# A helical minibinder against a probable chorismate pyruvate-lyase

A tryptophan juts from a strand of the target, a probable chorismate pyruvate-lyase from Cellvibrionaceae, with leucines, lysines and arginines nearby. A 71-residue minibinder lays its second and third helices across this surface. All structures and binding outcomes here are computational estimates, and none has been measured.

Target sequence: MPTPTSPREPFWHPASHLAWQLPRALSPWLTDQGSLTARLISHSDDQFAVKLLRQGWARTHTSELRLLGVNAKHKMLVREVVLQGRGESWVFARSLIPYSSLNGKLKALRNLDNRPLGALLFQDPDMTREPIEIAAISAHNQYVDGDYLNNEDGQVWGRRSLFRLQGNPLLVSEVFLPAFVASL

Starting binder: NEEEDSEEGDKKLFELLEEYAKEYGYDPDEYEFQAENIKLRKKNGVKNAVIKEQLKENAEYLAEVKKEQQQ

A model of the two together, with the target as the first chain:
């Protein structure tokens, strides 16, 4: 079979397994149980924007399907954005919403446009979140568009969380980009 | 690729979406969803070459899922 052009899946670990290995400046951000969106808005001095890069139906990675509890035949909405602060690209975010989850409050996810997903999630009292997973992601992995990665031997750090709203799962991954690290 | 990202190049993106919609049988809600997402990605500075690949990926995936669900 031809080599796929899709990115290789990062190697995700439970955050508890990496606690002492995390970059000091990023550790509070990688492990924060609160709203990343709210923290980014504050960190940006209210100069925050969301830029939609991709939204559509697409294949996903095996571990993503496993976490979401669906198989490859299940229609999956993939949403990718960049979260910008002070005009710089700070976070690449990838959200996966099974078609079966597009009901109730999550139905609005198809119409978010440039609005932050986190605002919808964290304002809902029914929201639950499973333990955070963390990955070190090589610049060569292509999980993040190389245009956001600025060195050849660098790696970036990401986290991923399974959220449930009214029992419906969605998976959110957030990769902290070099411009964000520089802002810390 | 200034010419590709021009107003004429943008028009070709919507023509491509129309072709996929006919070939793969998008219902009106799916067509409108894809059309609005093209506009938003263009507003956000996404290059037409990238959008073209995303439209192809989306169309092929929906066709595959539809075929599997009919079995």
């Amino acid at each position: 079979m031809p080599t796929p052009t899709s990115p290789r899946e990062p190697f995700w670990h439970p955050a508890s397994h990496l606690a002492w290995q995390l970059p000091r400046a990023l550790s509070p951000w990688l492990t924060d149980q609160g709203s990343l969106t709210a923290r980014l808005i504050s960190h940006s001095d209210d100069q925050f924007a969301v830029k939609l890069l991709r939204q559509g139906w697409a294949r996903t990675h095996t571990s993503e399907l496993r976490l979401l509890g669906v198989n490859a035949k299940h229609k999956m909405l993939v949403r990718e954005v960049v979260l910008q602060g002070r005009g710089e690209s700070w976070v690449f975010a990838r959200s996966l919403i099974p078609y079966s989850s597009l009901n109730g409050k999550l139905k609005a996810l198809r119409n978010l446009d440039n609005r932050p997903l986190g605002a919808l999630l964290f304002q809902d009292p029914d929201m639950t979140r499973e333990p955070i997973e963390i990955a070190a992601i090589s610049a060569h992995n292509q999980y993040v568009d190389g245009d956001y990665l600025n060195n050849e031997d660098g790696q970036v750090w990401g986290r991923r969380s399974l959220f449930r709203l009214q029992g419906n799962p969605l998976l959110v991954s957030e990769v902290f980009l070099p411009a964000f690290v520089a802002s810390l | 690729n200034e010419e590709e990202d021009s107003e004429e190049g943008d028009k070709k993106l919507f023509e491509l979406l129309e072709e996929y919609a006919k070939e793969y049988g998008y219902d009106p809600d799916e067509y409108e969803f894809q059309a609005e997402n093209i506009k938003l990605r263009k507003k956000n500075g996404v290059k037409n070459a990238v959008i073209k690949e995303q439209l192809k990926e989306n169309a092929e995936y929906l066709a595959e899922v539809k075929k599997e669900q009919q079995q």

Each mutant carries one edit to the parent, meaning the best design so far.

## The middle of helix 2

The first mutant has isoleucine in place of Phe33, whose ring rests against the target's Gln55, Leu77 and Arg110. With this edit, the binder is predicted to hold the target far less firmly. Ile33 touches target Trp57 and Leu77, while binder Glu30 and Asn37 lose their hydrogen bonds to Trp57 and Gln55. Those losses may outweigh the new salt bridges to target Lys75 in this parent.

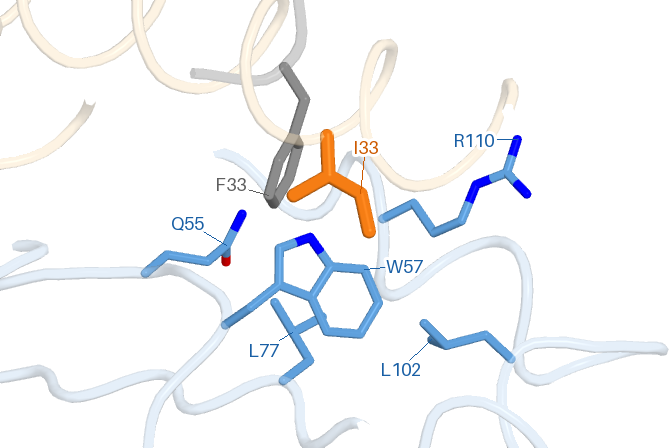
Isoleucine (orange) in place of Phe33 (gray), with target residues in blue, including Gln55, Trp57, Leu77 and Arg110. In every panel, a dashed line is a polar contact in that particular model; the discussion ignores those that don't recur across predictions.

Aspartate in place of Phe33 swaps the same ring for a small acid. Introduced into this binder, it is a neutral change for predicted binding, and Phe33 stays. Asp33 forms a salt bridge with target Arg110 and a hydrogen bond to Asn111, so polar contacts plausibly compensate for the lost packing.

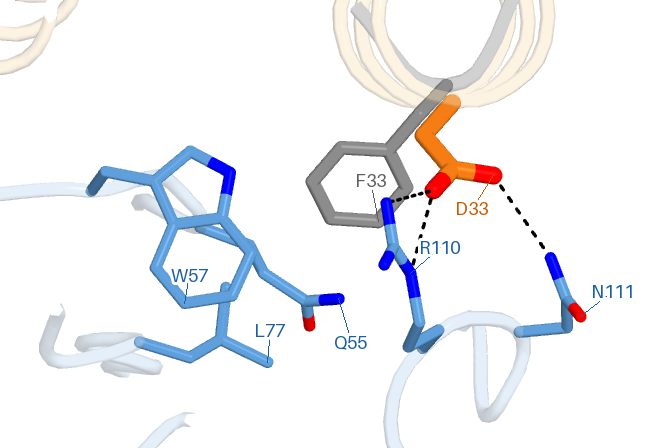
Aspartate in place of Phe33, with target Gln55, Trp57, Leu77, Arg110 and Asn111.

## Along the target's strand

Farther along helix 2 comes leucine in place of Arg41, which lies against target Leu52 and Leu53. Assessed computationally, this mutant outperforms the parent, and Leu41 is carried forward. It touches only Leu52, but binder Glu30 and Phe33 now settle against target Trp57, and binder Asn37 gains a hydrogen bond to the Gln55 backbone. A compact hydrophobic side chain may let the helix seat better on the strand.

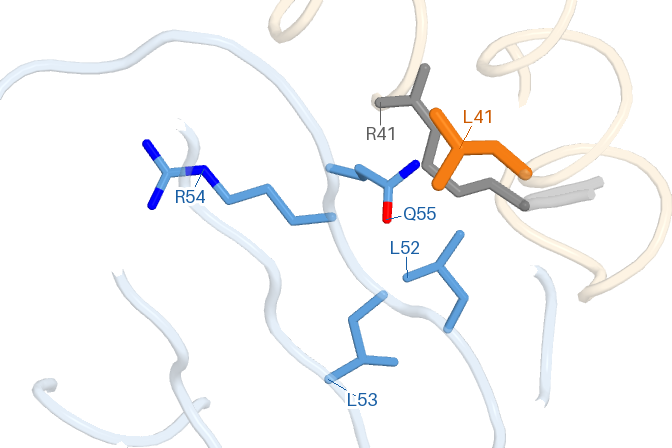
Leucine in place of Arg41, beside target Leu52, Leu53, Arg54 and Gln55.

On helix 3, the edit is serine in place of Asn58, which touches target Gly56 and hydrogen-bonds to the Trp57 backbone. The modelled mutant behaves as a binder equivalent to the parent, so Asn58 stays. Serine gives up Gly56 but preserves the hydrogen bond, which may be the more important contact.

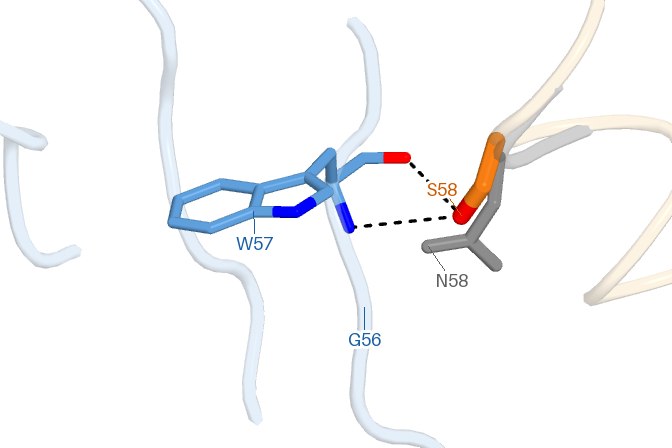
Serine in place of Asn58, beside target Gly56 and Trp57.

## The basic loops

Arginine in place of Glu30 alters a helix 2 residue that packs against and hydrogen-bonds to target Trp57, and forms a salt bridge with Lys75. The prediction on this target: probable impairment, and a large one. Arg30 puts a positive charge beside Lys75, likely turning attraction into repulsion. The salt bridge from binder Asp29 to target Arg110 also disappears.

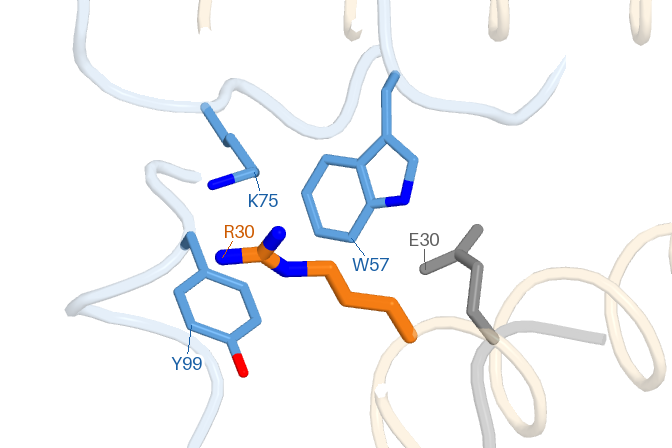
Arginine in place of Glu30, with target Trp57, Lys75 and Tyr99.

Aspartate in place of Glu64 shortens the helix 3 acid that pairs with target Arg59. This mutant is expected to engage the target less strongly than the parent does. The salt bridge survives, so the contacts do not explain the decline.

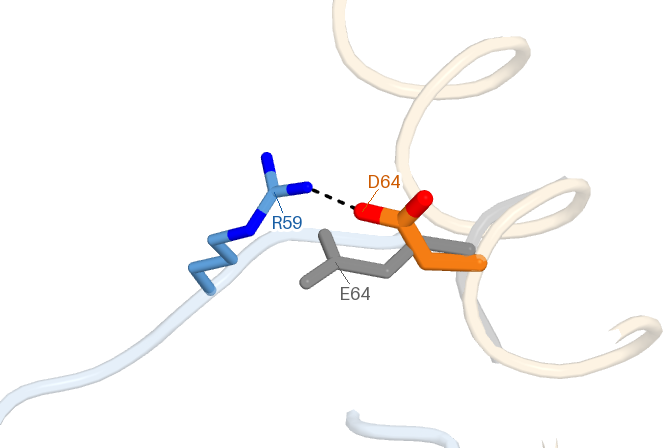
Aspartate in place of Glu64, with target Arg59.

## Where the helices meet the strand's backbone

Tryptophan in place of Asn44 changes a residue late in helix 2 that touches target Leu52 and hydrogen-bonds to its backbone and to Asn114. With tryptophan, the modelled binder holds the target less firmly. The ring lies against target Leu52, Asp113 and Asn114 but makes neither hydrogen bond, and binder Gln54 changes partners along the strand. Extra surface apparently does not repay the lost polar contacts.

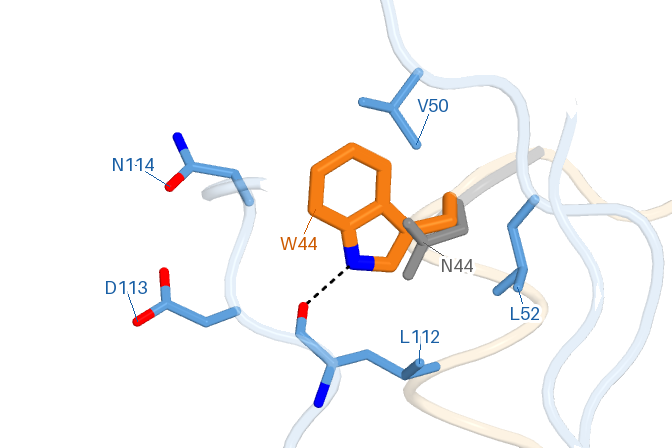
Tryptophan in place of Asn44, with the old binder laid onto the new pose near target Leu52, Asp113 and Asn114.

Next is tyrosine in place of Asn37, a helix 2 residue that hydrogen-bonds to both the backbone and the side chain of target Gln55. In this binder, the edit is a major setback for predicted binding. Tyr37 keeps only the backbone bond and leans on Gln55 and Gly56, while binder Asn44 loses its bonds to target Leu52 and Asn114. The bulky ring may disturb the fit farther along the helix.

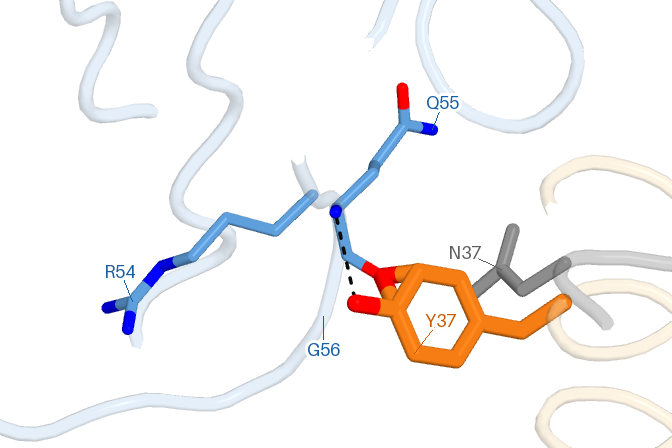
Tyrosine in place of Asn37, beside target Arg54, Gln55 and Gly56.

Tyrosine in place of Leu41 enlarges the side chain resting on target Leu52. In the prediction, this mutant behaves as a compromised binder. Tyr41 keeps Leu52, reaches target Arg54 and hydrogen-bonds to the Gln55 backbone. However, binder Gln54 loses its bond to the target's Leu53 backbone, and binder Glu30 no longer packs against Trp57. The local gains seem to cost more elsewhere.

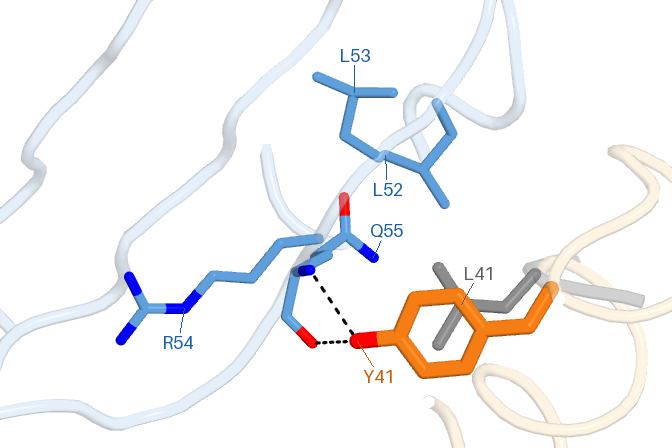
Tyrosine in place of Leu41, beside target Leu52, Leu53, Arg54 and Gln55.

Isoleucine in place of Asn58 revisits the residue that meets target Gly56 and the Trp57 backbone. Assessed computationally, the mutant underperforms the parent. Ile58 touches Trp57, but its side chain cannot form a hydrogen bond. Asparagine and serine both can, which probably accounts for the difference.

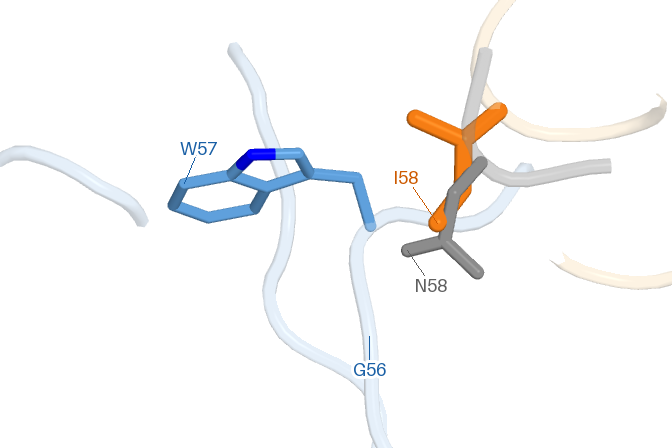
Isoleucine in place of Asn58, beside target Gly56 and Trp57.

## Around the target's Trp57 and Lys75

Lysine in place of Glu30 changes the acid that contacts both of these target residues. The computed verdict: probable impairment, by a wide margin. Lys30 sits close to target Lys75, and the salt bridge between the two positions is gone. Since arginine fares similarly, positive charge is the likely common cause.

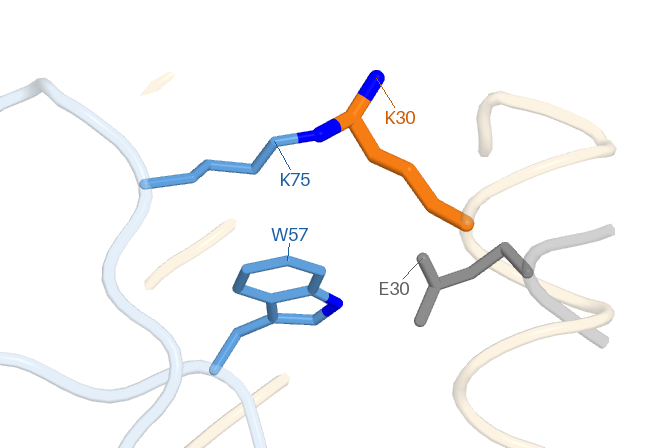
Lysine in place of Glu30, with target Trp57 and Lys75.

On helix 3, phenylalanine in place of Leu62 alters a side chain nestled against target Trp57 and Lys75. This mutant is predicted to engage the target much less strongly than the parent does. Phe62 finds no lasting contact with the target, and binder Glu30 stops packing against Trp57. The rigid ring probably cannot fit where leucine does.

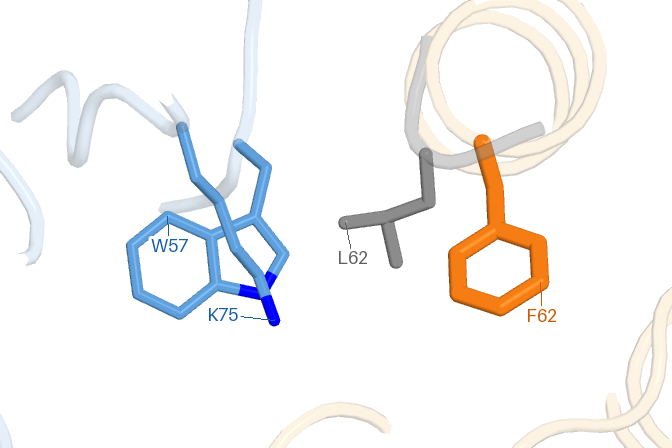
Phenylalanine in place of Leu62, with target Trp57 and Lys75.

Isoleucine in place of Phe33 returns, in a parent where the ring touches target Trp57, Leu77 and Arg110. With this edit, the binder is predicted to hold the target more firmly, and Ile33 is carried forward. It lies against Trp57 and Arg110. Binder Asp27 gains a salt bridge to target Lys75 and binder Asp29 a hydrogen bond to target Tyr99, although some other polar contacts lapse.

The same edit is strongly disfavored in the starting binder, which differs from this parent only at position 41. The Asp27 and Asp29 gains appear both times, so they cannot explain the reversal alone. Perhaps Leu41 seats the helix so that the smaller side chain still reaches Arg110.

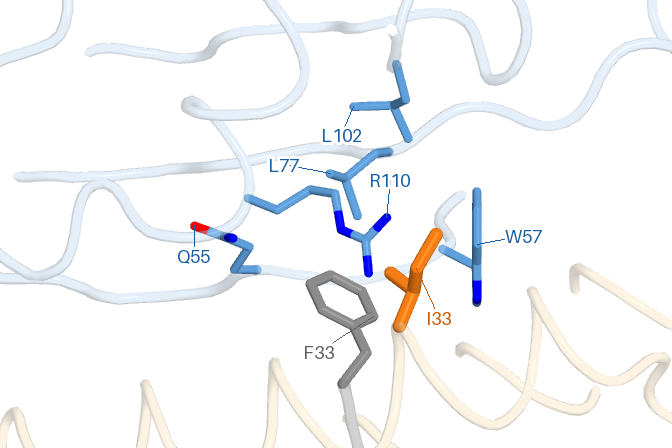
Isoleucine in place of Phe33, with target Gln55, Trp57, Leu77, Leu102 and Arg110.

Next door is lysine in place of Gln34, which rests on target Trp57. Introduced into this binder, it is a large setback for predicted binding. Lys34 has no consistent partner, and the binder shifts on the target, losing the Asp27 and Asp29 contacts just gained while its Glu32 moves against Trp57. Added positive charge may be unwelcome near this basic surface, though the shift makes the cause hard to isolate.

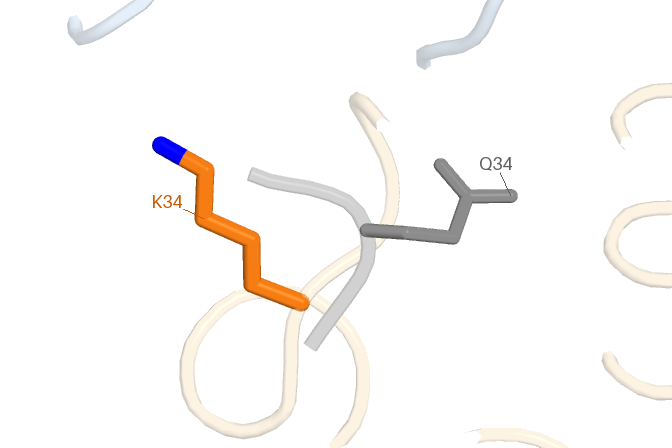
Lysine in place of Gln34, with the old binder laid onto the new pose and no target residue close enough to draw.

Serine in place of Asn58 also returns, with the asparagine now making just its hydrogen bond to the target's Trp57 backbone. Assessed computationally, the mutant outperforms the parent, and Ser58 is kept. It preserves the bond and also packs against Trp57. Because this edit is neutral with Phe33 present, Ile33 may allow a closer fit around the tryptophan.

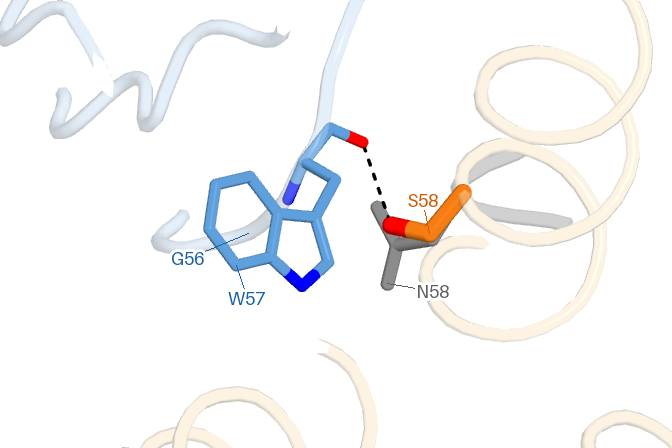
Serine in place of Asn58, with target Gly56 and Trp57.

## The whole interface

The best design overall combines Ile33, Leu41 and Ser58. Its predicted binding is far better than that of the starting binder, and its interface is modelled with confidence.

Final binder: NEEEDSEEGDKKLFELLEEYAKEYGYDPDEYEIQAENIKLLKKNGVKNAVIKEQLKESAEYLAEVKKEQQQ

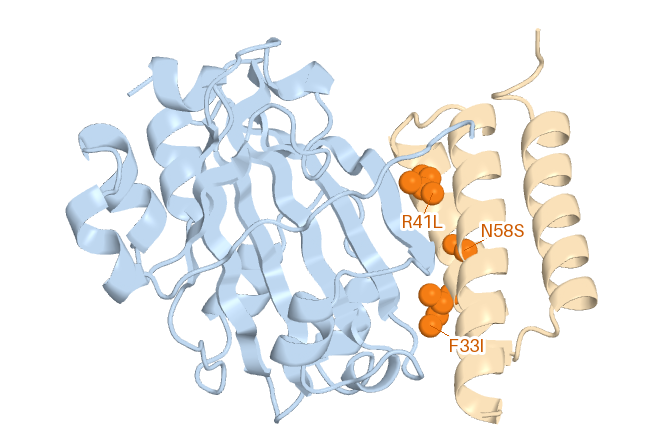
The final complex, with the target pale blue, the binder pale orange and the side chains that differ from the start as orange spheres.

The predictions favor a binder that surrounds target Trp57 with Ile33, Gln34, Ser58, Tyr61 and Leu62, although Tyr61 is never varied. Position 58 suits a small hydrogen-bonding side chain, and position 62 suits leucine over phenylalanine. Context matters: Ile33 helps only in the parent with Leu41, and Ser58 only once Ile33 is also present.

Along the strand, they favor leucine at binder position 41, against target Leu52, and hydrogen-bonding asparagines at 37 and 44. At the basic loops, they favor glutamate at 30 for target Lys75, and glutamate over aspartate at 64 for target Arg59. They argue against positive charge at binder positions 30 and 34, isoleucine at 58, and large aromatic rings at 37, 41, 44 and 62, even where a ring adds contacts of its own.